# Nanobody mutations against a Rid family hydrolase

The target was a Rid family hydrolase from Alphaproteobacteria.

Target sequence: MTSQLKAIVPAGMEGAGPAYGFAPGRVAGGFLFVAGQIGMDRNGNLGQTVQEQASMALNNLELVLKEAGCTLADVVVLNTFHVGDCTTVNEWFLPLKKDIFPAPYPAWTSMGITSLAIPGVLIEISAIAEMPNMRAG

Starting nanobody, numbered sequentially like the target: EVQLVESGGGLVQTGGSLRLSCTASGSISKFEVMGWYRQVPGTQYELVAGIWSSGSIKYEDSVKGRFTISRDNAKNTLYLQMNSLKPEDTGMYYCAGILNIFGFDSWGQGTQVTVSS

All structures and mutation effects described here were inferred by computation, not measured.

## CDR3 and the surface it covers

The first variant combined L99W, F102H and F104W in CDR3 and was predicted to be beneficial. Leu99 had only grazed the target, whereas Trp99 lay against target Asn43 and Gly44 and hydrogen-bonded to the Arg42 backbone. His102 gave up some of phenylalanine's packing but reached target Phe22 and bonded to the Gly36 backbone. Trp104 kept the old ring's contacts and added hydrogen bonds to target Asn60 and the Met40 backbone. Rings that can also hydrogen-bond may suit this surface, though no single mutation could be credited. The variant became the template, the design on which further mutations were made.

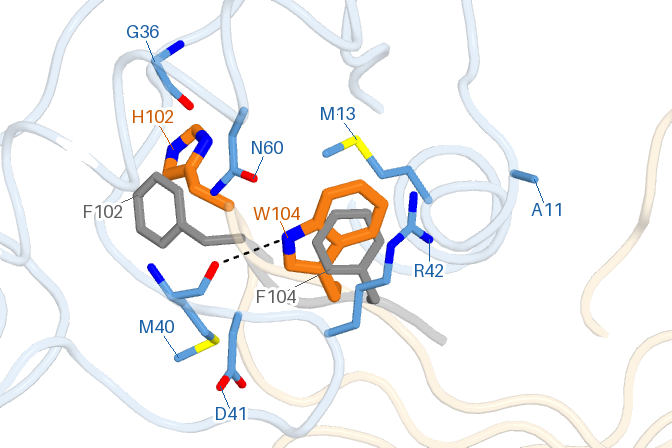
F104W and F102H near target Met40, Asn60 and Gly36, with old side chains in gray, new ones in orange and target residues in blue. Only one of the repeated predictions is pictured each time, with dashes for its possible hydrogen bonds; the text follows the consensus of the predictions, so the two can differ.

With I101T, the modelled interaction got weaker. Ile101 had packed against target Tyr20, Phe22 and Ile118, but the smaller, more polar threonine reached only Tyr20. The neighbouring His102 also traded its Phe22 and Gly36 contacts for a hydrogen bond to target Glu124. This patch seemed to need nonpolar bulk, and Ile101 stayed.

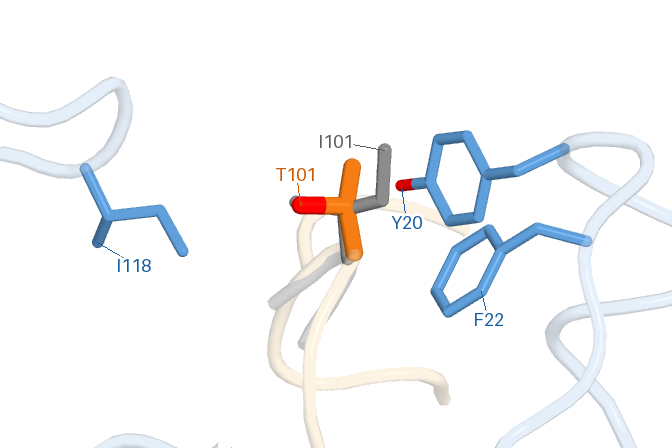
I101T beside target Tyr20, Phe22 and Ile118.

N100Q was expected to help and joined the template. Both amides rested on target Met40 and Ile118, so the contacts did not explain the gain. Glutamine's extra methylene may simply fit these nonpolar side chains better.

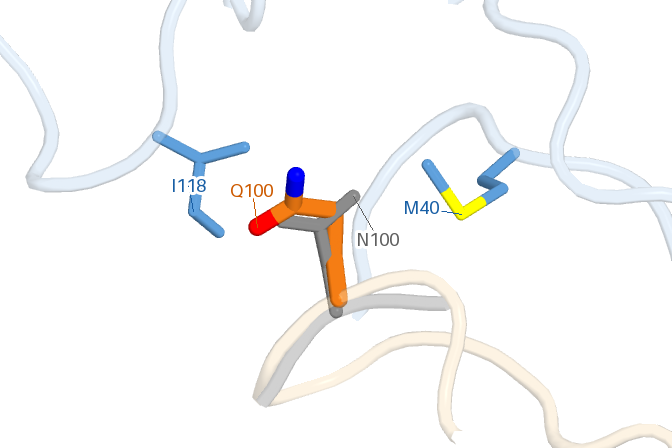
N100Q next to target Met40 and Ile118.

H102L with W104F was predicted to be deleterious and was dropped. Leu102 touched more of the target, including Ile38 and Ile118, but could not keep histidine's bond to Gly36. Phe104 packed much as tryptophan had, without the bonds to target Met40 and Asn60. Added packing apparently did not make up for the lost polar contacts.

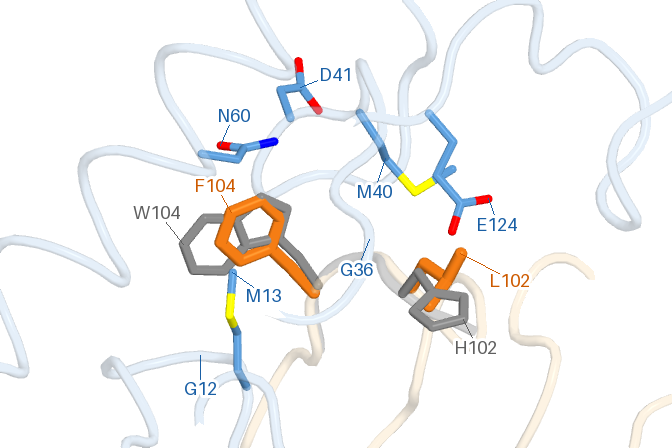
W104F and H102L among target Gly36, Met40, Asn60 and Glu124.

## CDR1, CDR3 and their target loops

The modelled interaction got stronger with V33S and S106T, and both were carried forward. In CDR1, Val33 had leaned on target Tyr20, while Ser33 hydrogen-bonded to it. The binder's Glu32 and Trp52 also came to pack on that tyrosine, although framework Tyr37 lost its hold on target Gly15. Position 106 only brushed target Arg42 before and after. The rearrangement around Tyr20 was the likelier cause, but neither mutation was tested alone.

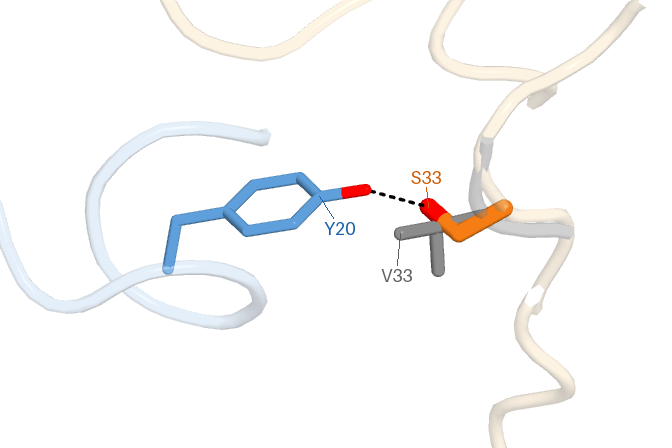
V33S beside target Tyr20.

Together, I98L, Q100N and W104F were expected to hurt, so the template stood. Leu98 met target Gly15 and Tyr20 as isoleucine had, and Asn100 kept the same partners while undoing an earlier gain. Phe104 again lacked the indole NH and the hydrogen bonds to target Met40 and Asn60. Either reversion could have contributed.

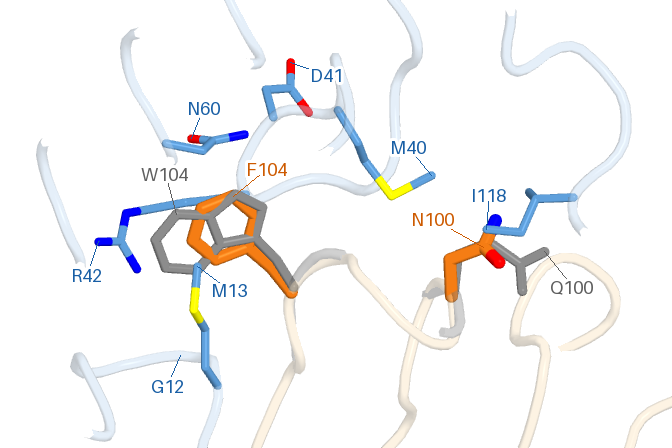
W104F and Q100N with target Met40, Asn60 and Ile118.

S33I, W104D and D105K were predicted to be strongly deleterious and were discarded. The complex could not be modelled reliably, leaving the new contacts unknown. In the template, Ser33 bonded to target Tyr20, Trp104 lay among residues including Met13 and Leu63, and Asp105 bonded to the backbone of Gly12, Glu14 and Gly15. Replacing a large ring with a small acid and reversing the adjacent charge plausibly disrupted both CDR3 anchors.

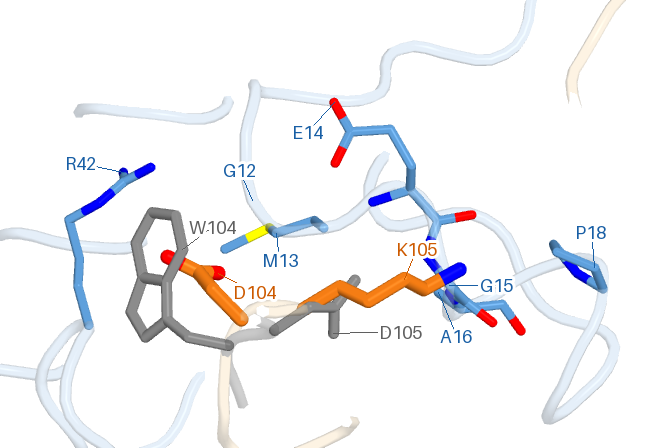
W104D and D105K laid onto the template's pose, near target Gly12 to Ala16 and Arg42.

W99R alone made the modelled interaction much weaker, and Trp99 was retained. Arginine still lay against target Asn43 and Gly44 but lost the hydrogen bond to the Arg42 backbone. A flexible cation may be a poor substitute for a rigid ring here, especially beside another arginine.

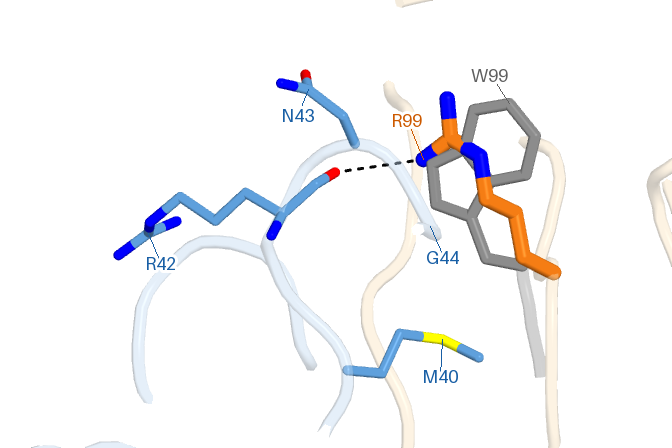
W99R against target Arg42, Asn43 and Gly44.

The variant with I98K, H102Q and D105L was expected to hurt badly and was set aside. It had no dependable binding pose. Lysine put a charge where Ile98 had packed on target Gly15 and Tyr20, glutamine removed the ring that met Phe22, and leucine lacked aspartate's hydrogen-bonding groups. Their separate effects could not be resolved.

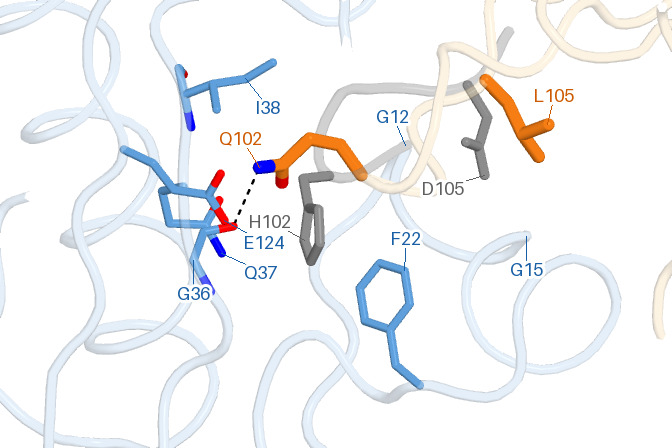
H102Q and D105L with target Gly12, Gly15, Phe22 and Gly36.

E32H and S33Y in CDR1 were predicted to be highly deleterious and were not kept. His32 added a hydrogen bond to target Tyr20, while Tyr33 replaced serine's bond with packing on Ala19 and Tyr20. The binder's Trp52 lost touch with Ala19. A large ring at 33 may have crowded the site, though the contacts hardly explained so large a loss.

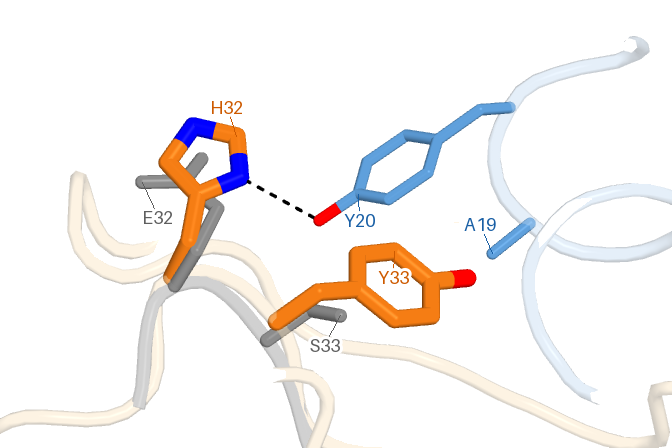
S33Y and E32H beside target Ala19 and Tyr20.

Combining E32M, I101D and D105E left the modelled interaction far weaker, and the template was unchanged. The nanobody could not be placed with confidence. Met32 replaced a residue that had packed on target Tyr20, and Glu105 lengthened an acid already close to target Glu14. Asp101 was a likely liability, bringing a charge to the aromatic patch where even threonine had been unfavorable.

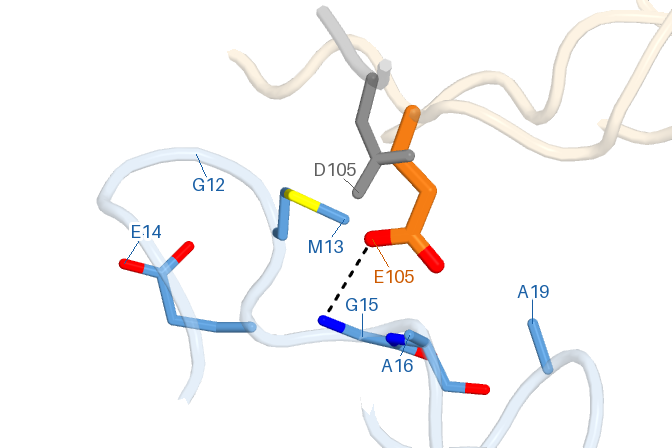
D105E along the target stretch from Gly12 to Ala16.

Q100Y with D105Y was expected to hurt severely and was rejected. Again, no trustworthy pose emerged. Gln100 had fitted against target Met40 and Ile118, and Asp105 against the Gly12 to Gly15 backbone. One or both sites may have lacked room for a tyrosine.

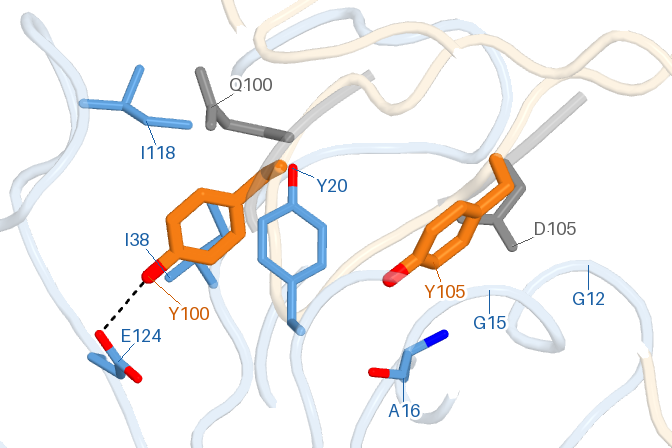
D105Y and Q100Y near target Gly12, Gly15, Ile38 and Ile118.

## The aromatic patch at target Tyr20 and Phe22

E32A, W52M and H102W were predicted to be very deleterious, and none was adopted. Ala32 scarcely reached target Tyr20, where Glu32 had packed. In CDR2, Met52 still touched Tyr20 but lost tryptophan's hydrogen bond to it and its packing on Ala19. Trp102 spread onto target Ile38, Ala117 and Ile118 without bonding to Gly36. The looser grip on Tyr20 and the missing backbone bond may both have mattered.

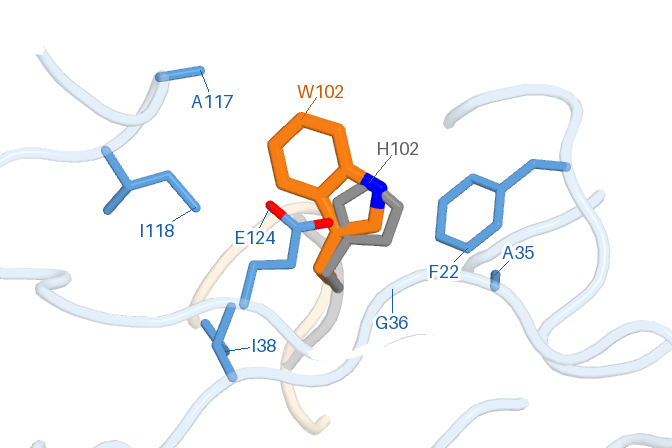
H102W among target Phe22, Gly36, Ile38 and Ile118.

The modelled interaction weakened with I98V, I101T and H102I, which were also left out. The shorter Val98 lost target Gly15, and Thr101 again lost Phe22. Ile102 packed on target Ile38 and Ile118 in place of histidine's contacts with Phe22 and Gly36. Neither 101 nor 102 now covered Phe22, a plausible cause of the decline.

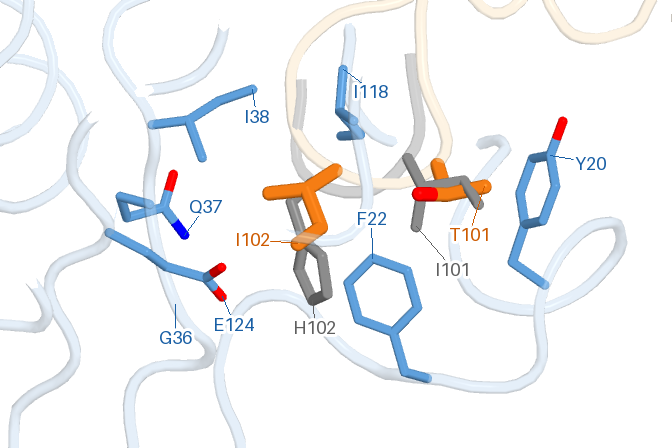
H102I and I101T around target Tyr20, Phe22, Gly36 and Ile38.

## The CDR3 base and target Gly12 to Gly15

I101F, W104H and T106N were expected to hurt considerably and were not taken up. Phe101 extended its packing to target Ala117 and Ile118, and Asn106 stayed at the margin near Arg42. His104 kept the bond to target Asn60 but lost the one to Met40, along with packing on Gly12, Met13 and Leu63. The smaller ring probably underfilled that site.

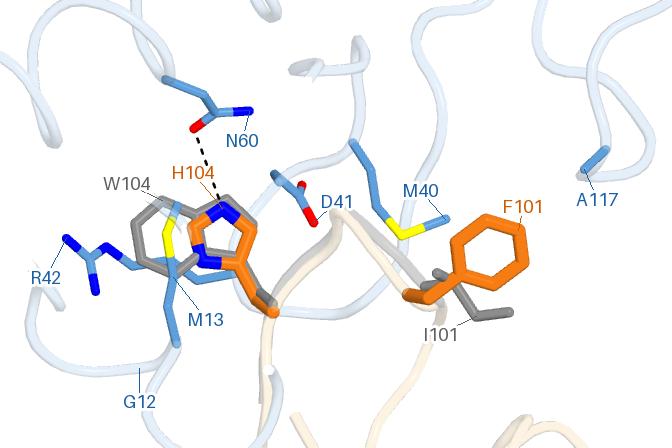
W104H and I101F with target Met13, Met40, Asn60 and Ala117.

I98L paired with D105E was predicted to be deleterious, so the template held. Leu98 kept isoleucine's partners. Glu105 preserved aspartate's hydrogen bonds and added one to the target Ala16 backbone, so lost contacts were not the explanation. The longer acid also packed against target Glu14, which may have increased repulsion, but the leucine's shape could equally have been responsible.

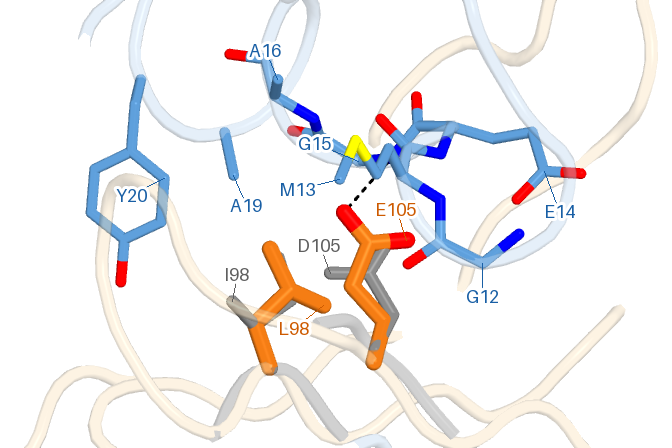
D105E and I98L near target Glu14, Gly15, Ala16 and Tyr20.

With D105S, the modelled interaction got weaker, and Asp105 was kept. Serine removed the like charge near target Glu14 and still bonded to Gly12. However, it lost the packing on Gly12 and Met13 and the hydrogen bonds to the Glu14 and Gly15 backbone. Those contacts seemed to outweigh any repulsion.

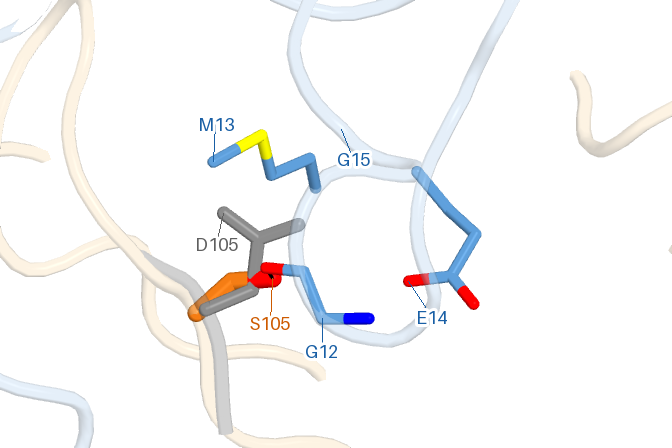
D105S beside target Gly12, Met13, Glu14 and Gly15.

## The whole interface

The best design carried V33S, L99W, N100Q, F102H, F104W and S106T. It had a confidently modelled interface and was predicted to interact far more favorably than the starting nanobody.

Final sequence: EVQLVESGGGLVQTGGSLRLSCTASGSISKFESMGWYRQVPGTQYELVAGIWSSGSIKYEDSVKGRFTISRDNAKNTLYLQMNSLKPEDTGMYYCAGIWQIHGWDTWGQGTQVTVSS

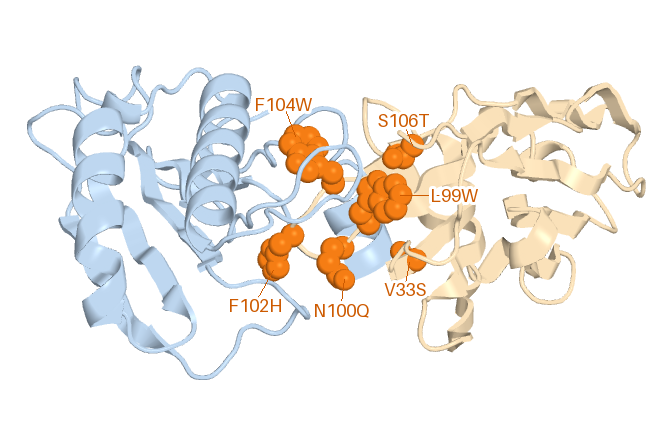
The final complex, with the target in pale blue, the binder in pale orange and side chains that differ from the start as orange spheres.

The predictions favor a CDR3 that combines packing with hydrogen bonds to the target's backbone. That means tryptophan at 99 by target Arg42, histidine at 102 by Gly36, tryptophan at 104 by Met40 and Asn60, and aspartate at 105 along Gly12 to Gly15. They also favor glutamine at 100 against target Met40 and Ile118, and isoleucine at 101 across Tyr20 and Phe22. Around target Tyr20, the preferred design has a small hydroxyl at 33, supported by Glu32, Trp52 and Ile98.

Single mutations argue against arginine at 99, threonine at 101 and serine at 105. Combined mutations suggest, less directly, avoiding bulk at 33, smaller residues at 104, and replacements at 102 that gain packing at the expense of the bond to target Gly36.